User: How can a small protein hold on to a site where charged side chains and exposed backbone groups, both well served by water, lie among greasy patches? The target is gluconokinase from Alphaproteobacteria, and the binder is a 76-residue minibinder.

Target sequence: MEDYKKSVFVVMGVCGVGKTSVARALATCLPATYVEADDFHPEDNIEAMGRGHPLTDEMRRPWLNDLSQAIVDLSKQEATPAVVVACSALKRSYRDIIRSYVPHACFIFLSGSKDLIRERMVNRQDHFMPLELLDSQLEILQPPSSDELHINIDVSGAKTEIINQILRQIMPETVA

Starting binder: MKKLTKEEEKKLKKAAKYLSKQAKNDNLEAAKEFIKKVPKEEKENYKEMLKLMAIYTEDDEKTEFFVEVYEELKKQ

Predicted complex (target, then binder):
Amino acid sequence: MEDYKKSVFVVMGVCGVGKTSVARALATCLPATYVEADDFHPEDNIEAMGRGHPLTDEMRRPWLNDLSQAIVDLSKQEATPAVVVACSALKRSYRDIIRSYVPHACFIFLSGSKDLIRERMVNRQDHFMPLELLDSQLEILQPPSSDELHINIDVSGAKTEIINQILRQIMPETVA
Amino acid sequence: MKKLTKEEEKKLKKAAKYLSKQAKNDNLEAAKEFIKKVPKEEKENYKEMLKLMAIYTEDDEKTEFFVEVYEELKKQ
């Protein structure tokens, strides 16, 4: 299958939906090059978090620019089949930065009910901080609009079912 | 968030870089050992740092990493 070649997939969603696990599995199945978005944070962002300062949208811009440029550079390489990145990408403005570099980026929006995501987080451990994080991310989340290239993926099933769901939508071999 | 002295800021910046590196390399036990050495009076600064690192990472495994280190610090 070559239809996804040079494609860029951004696996997005709130914490606890399984972005990283899904993105890595998808990169293996395609195959695709997995990009670690955190590698592109400038040191200033890490230092600000150390000092207890939340990242502003202005501080995210250089990070998203650098990430997006790296995706472009990888996509130009003849040997790179496709690119997959896990990025929460919760706001439209963050996605617009990525789209300004990569207009064909497809956002794979992983979503589930709050109760499902909460249950998965609580079942693993008695950590209150992850639940507070989930609530704050859900408040910020701006789901992809119809003018953004995206697919919606329900995470209620097993990981293999989630991956098959994605593959059916991005690899239309059943259509061909 | 309380106002930090210049020395506290330097210390926290170094800690954030160190913990970010340990998260990248999945060195959870090294991170736990590091935060066991945090003095009691500095705990709240380190808790806030770890909370922000968990919030802003794009990697769910790093989120879990920083949460586990935060919980270890909270136990002190």

Expert: It has to fit the nonpolar surface while compensating polar groups for the water they lose. All structures and outcomes here are computed, so statements about binding describe a predicted interface that no experiment has checked. Each round is compared with the parent sequence, the best design up to that point.

User: What does binder Tyr56 to His do?

Expert: The modelled interface improves, and His56 enters the parent sequence. Both rings touch target Met49 and Leu55 and hydrogen-bond to the Leu55 backbone. Histidine gives up packing against target Pro54 and Arg60 but hydrogen-bonds to Arg60, while the backbone of binder Ile55 gains a bond to target Gln137. The polar gains seem to outweigh the lost packing.

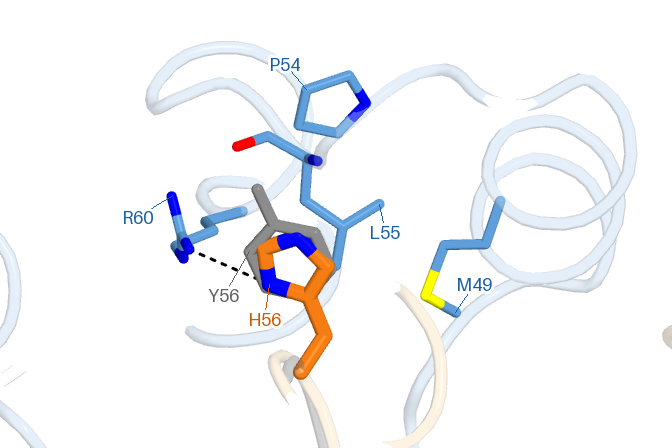
Binder Tyr56 to His, with the old side chain gray, the new one orange, and target Met49, Pro54, Leu55 and Arg60 blue. Dashes in these pictures mark polar contacts in a single prediction; the discussion ignores those that don't recur across predictions.

User: And binder Met49 to Phe with Tyr70 to Ile?

Expert: The pair is predicted to bind far worse. In the parent sequence, binder Met49 rests on target Gly50 and binder Tyr70 on target Met129. The variant cannot be placed reliably, so contacts cannot explain the loss.

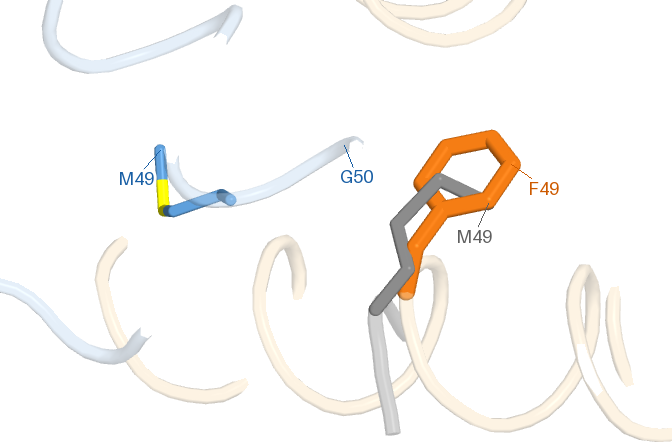
Binder Met49 to Phe, near target Met49 and Gly50.

User: What about binder Met53 to Leu with Ile55 to Met?

Expert: This is expected to be a much stronger binder, and both substitutions are kept. Leu53 settles against target Met49, which the old methionine only grazed. Met55 retains the contacts with target Leu133 and Gln137 and also reaches Ser136. A closer nonpolar fit is plausible, though neither change can be credited alone.

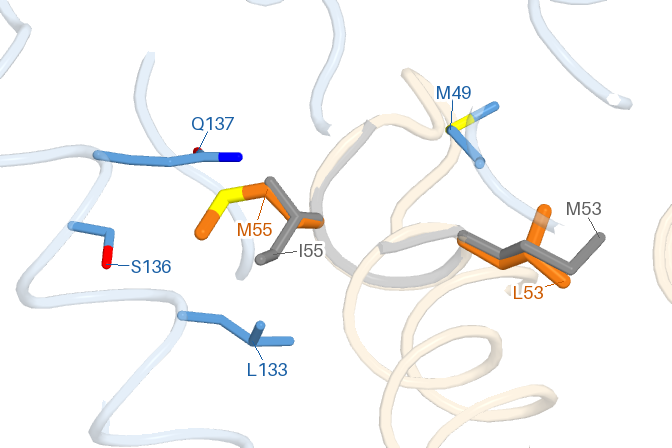
Binder Met53 to Leu and Ile55 to Met, with target Met49, Leu133, Ser136 and Gln137.

User: How does binder His56 to Trp fare?

Expert: The modelled interface deteriorates sharply. Tryptophan spreads onto target Asp38, His41 and Ile46 and hydrogen-bonds to His41, but loses the bonds to target Arg60 and the Leu55 backbone. Binder Met55 also loses its bond to target Gln137. Those particular bonds appear to matter more than broad coverage.

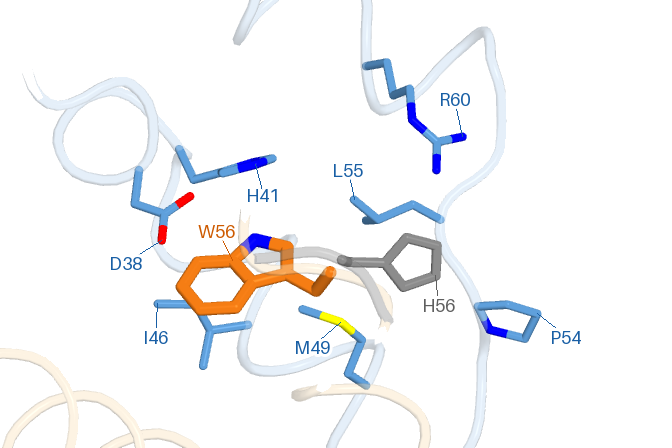
Binder His56 to Trp, among target Asp38, His41, Ile46, Met49, Leu55 and Arg60.

User: Binder Asp60 to Met with Lys74 to Tyr?

Expert: Together they are computed to be highly unfavorable. Asp60 accepts hydrogen bonds from the backbone of target Gly16, Gly18 and Lys19 and forms a salt bridge with Lys19. Methionine can do neither, and lies against target Gly16 and Met121. Binder position 74 has little contact before or after, so the missing carboxylate is the likelier cause.

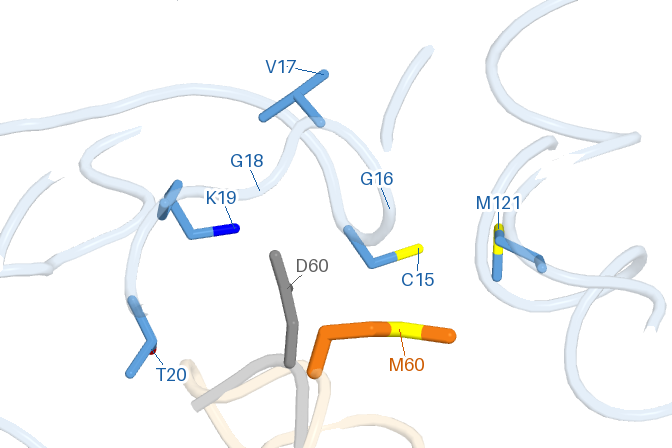
Binder Asp60 to Met, beside target Cys15 through Thr20 and Met121.

User: What happens with binder Lys17 to Tyr and Val67 to Phe?

Expert: The variant is predicted to bind more weakly. Tyr17 exchanges a salt bridge to target Glu47 for hydrogen bonds and wider packing around Glu43, Ile46 and Glu47. Phe67 adds target Leu133 to valine's contacts with Met129 and Pro130, while binder Ala16 leaves target Ile46. The lost charge may matter, but this round does not separate the substitutions.

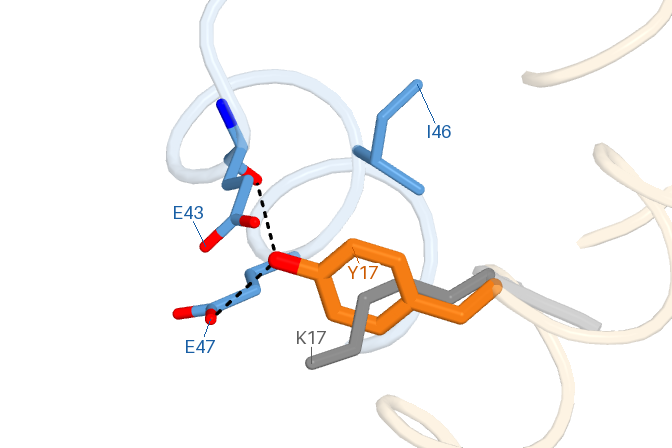
Binder Lys17 to Tyr, facing target Glu43, Ile46 and Glu47.

User: And binder His56 to Phe with Glu58 to Asp?

Expert: That combination is predicted to bind worse. Phenylalanine packs much as the original tyrosine does, but makes neither of histidine's hydrogen bonds. The shorter Asp58 keeps its bonds to target Asp38 and Ser88 but no longer touches Ala37. Either change could contribute.

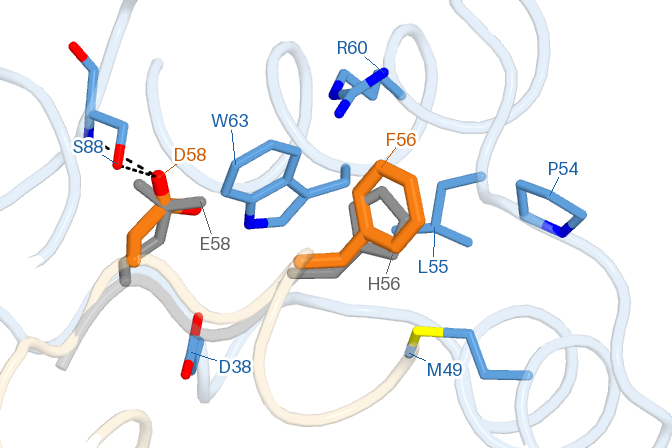
Binder His56 to Phe and Glu58 to Asp, with target Asp38, Met49, Leu55, Arg60, Trp63 and Ser88.

User: How about binder His56 to Arg with Val67 to Glu?

Expert: A much weaker binder is expected, and no dependable bound arrangement emerges. Judging only from the old contacts, arginine would bring a positive charge near target Arg60, and glutamate a negative one against nonpolar target Met129 and Pro130.

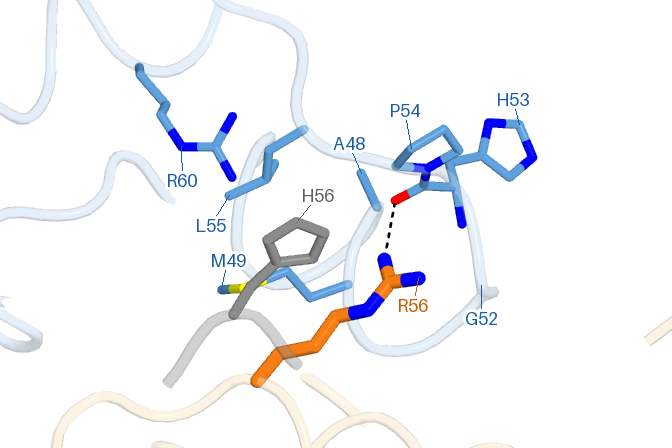
Binder His56 to Arg, near target Met49, Pro54, Leu55 and Arg60.

User: Binder Glu9 to Val with Phe66 to Ile?

Expert: The modelled interface deteriorates greatly. Val9 still touches target Arg51 but cannot keep glutamate's salt bridge to it. Phe66 only brushes target Met129, and Ile66 has no lasting contact, so any effect there may come through the binder's own packing. Other contacts shift too, with binder Thr57 losing its hydrogen bond to target Asp38.

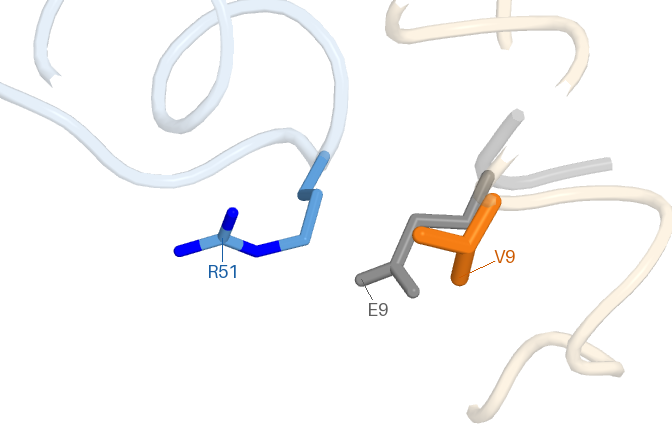
Binder Glu9 to Val, beside target Arg51.

User: What does binder Met55 to Thr do?

Expert: Predicted binding is essentially unchanged, and Met55 stays. Threonine loses the packing against target Leu133 and Ser136 but preserves the backbone hydrogen bond to target Gln137. The long side chain therefore seems dispensable.

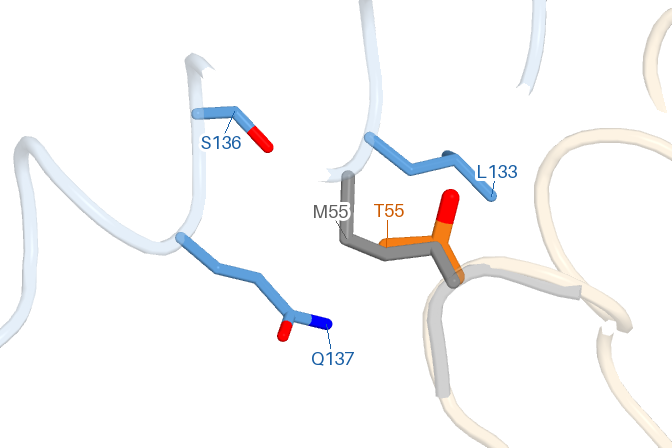
Binder Met55 to Thr, with target Leu133, Ser136 and Gln137.

User: And binder Lys13 to Asn with Glu71 to Tyr?

Expert: The design is predicted to bind more tightly, and both join the parent sequence. Asn13 gives up a salt bridge to target Glu47 but replaces a like-charge encounter with target Arg51 by a hydrogen bond. Tyr71 keeps the contact with target His127, adds Met129, and hydrogen-bonds to the backbone of Phe128 and Met129. Binder Lys17 gains a salt bridge to target Glu43, while binder Glu9 loses its bridge to Arg51. Each substitution's share is unknown.

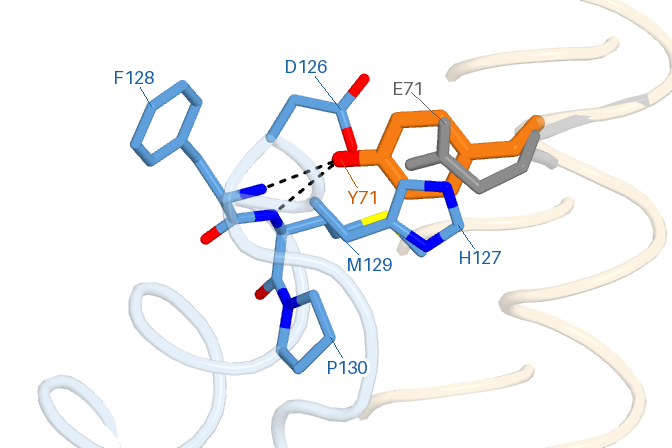
Binder Glu71 to Tyr, alongside target Asp126 through Pro130.

User: What about binder Lys17 to Tyr by itself?

Expert: It is computed to be unfavorable. Tyrosine touches target Glu43 and Ile46 and hydrogen-bonds to Glu43, but lysine's salt bridges to target Glu43 and Glu47 disappear. With the substitution isolated, it is reasonable to infer that this acidic patch prefers a positive partner.

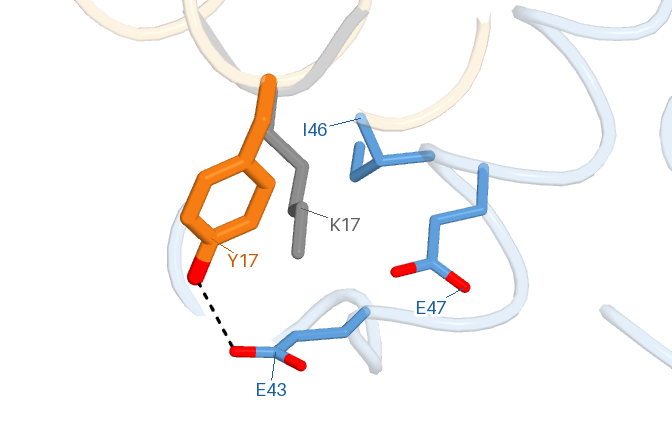
Binder Lys17 to Tyr, with target Glu43, Ile46 and Glu47.

User: Binder Tyr71 to Val?

Expert: This is predicted to bind far more weakly. The binder sits differently, with Val71 against target Gly50, away from tyrosine's partners His127, Phe128 and Met129. Valine lacks both the reach and the hydroxyl that probably help hold the parent's orientation.

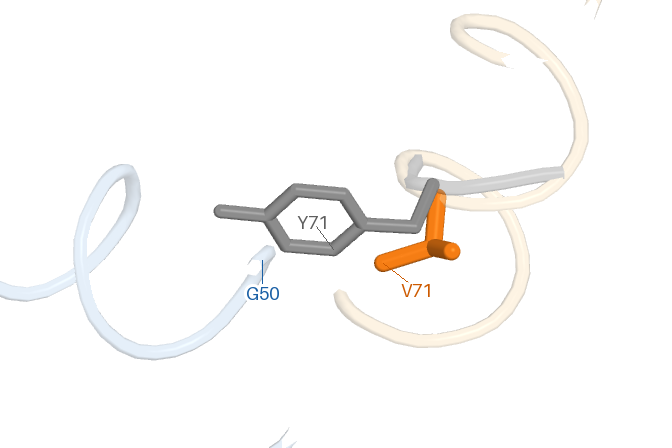
Binder Tyr71 to Val near target Gly50, with the old binder superimposed on the new pose.

User: How does binder Glu48 to Asp fare?

Expert: The modelled interface holds about level, and Glu48 stays. Glutamate only skims target Gly52, and aspartate makes no persistent contact. Binder Met1 also leaves Gly52, apparently at little cost.

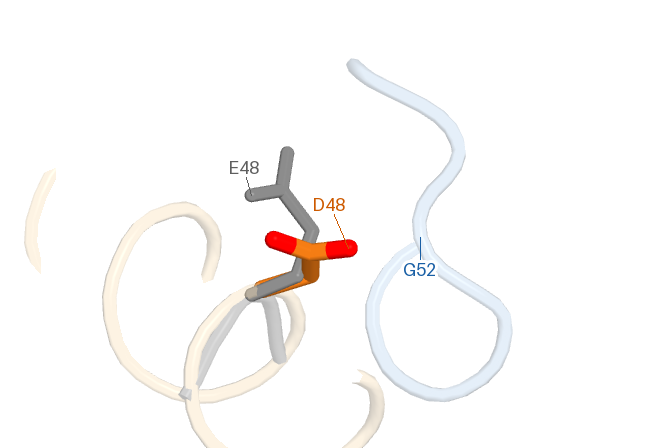
Binder Glu48 to Asp, near target Gly52.

User: And binder Leu53 to Pro with Met55 to Ile?

Expert: The pair is computed to be strongly unfavorable, with no trustworthy placement on the target. In the parent sequence these residues lie against target Met49 and Leu133, respectively. Proline is the likelier culprit, since it tends to disrupt helices and earlier designs accommodate Ile55.

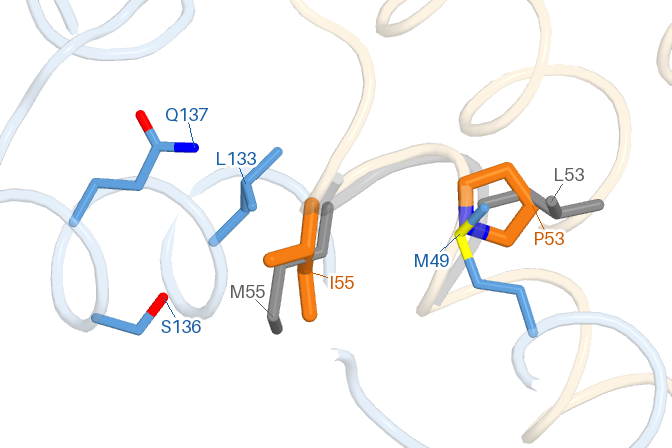
Binder Leu53 to Pro and Met55 to Ile, with target Met49, Leu133, Ser136 and Gln137.

User: What happens with binder Leu4 to Val and Ser20 to Asp?

Expert: A weaker binder is expected. The shorter Val4 loses leucine's contact with target Arg51, and Asp20 presses on target Ile46, which serine scarcely reaches. Both the lost packing and a charge against a nonpolar side chain could be costly.

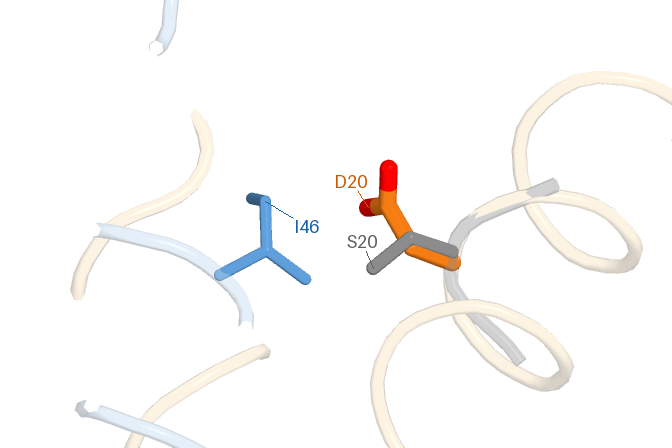
Binder Ser20 to Asp, beside target Ile46.

User: Binder Lys24 to Asn with Glu48 to Leu?

Expert: The variant is predicted to bind much worse. The binder shifts its position, Asn24 finds nothing to replace lysine's salt bridge with target Asp39, and position 48 grazes target Phe128 instead of Gly52. The lost bridge may contribute, but it is not isolated here.

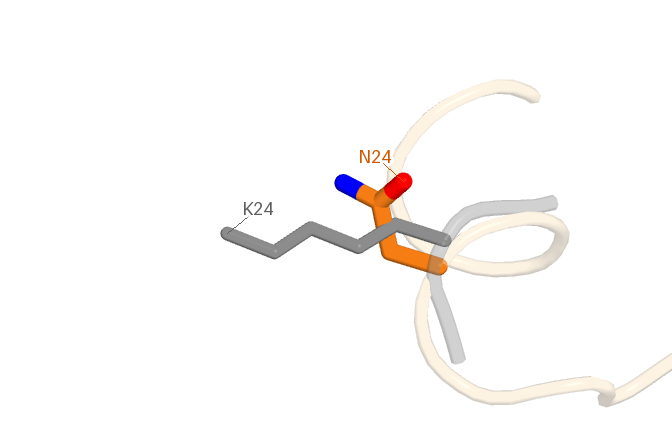
Binder Lys24 to Asn, with the old binder superimposed on the new pose.

User: Which design comes out best, and what does this target want from a binder?

Expert: The best carries Lys13 to Asn, Met53 to Leu, Ile55 to Met, Tyr56 to His and Glu71 to Tyr, and is predicted to bind far better than the start.

Final binder: MKKLTKEEEKKLNKAAKYLSKQAKNDNLEAAKEFIKKVPKEEKENYKEMLKLLAMHTEDDEKTEFFVEVYYELKKQ

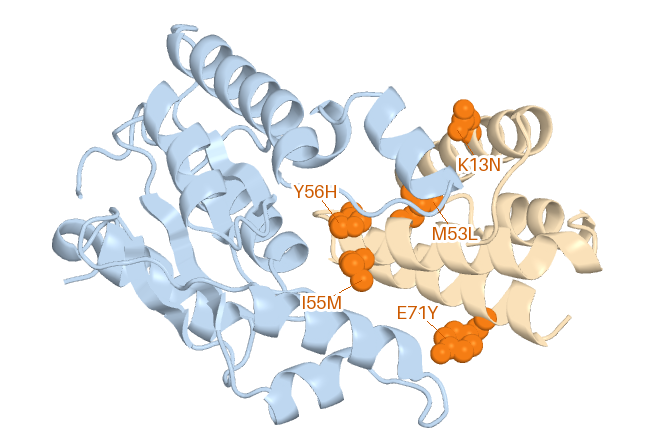
The final complex, with the target pale blue, the binder pale orange and side chains that differ from the start as orange spheres.

Single substitutions give the clearest guidance. The predictions favor a compact, hydrogen-bonding histidine at binder position 56 for target Leu55 and Arg60, a positive side chain at 17 for target Glu43 and Glu47, and tyrosine at 71 for target His127 through Met129.

With less certainty, paired substitutions and contacts favor binder Asp60 at the backbone pocket around target Lys19, binder Glu58 at target Ser88, nonpolar binder Leu53 against target Met49, neutral binder Asn13 beside target Arg51, and binder Lys24 opposite target Asp39. Binder position 55 tolerates threonine, and 48 tolerates aspartate.

The predictions argue against tryptophan at 56, valine at 71 and, probably, proline within a helix or charges against nonpolar patches. More broadly, they disfavor giving up a well-placed hydrogen bond or salt bridge simply to cover more surface.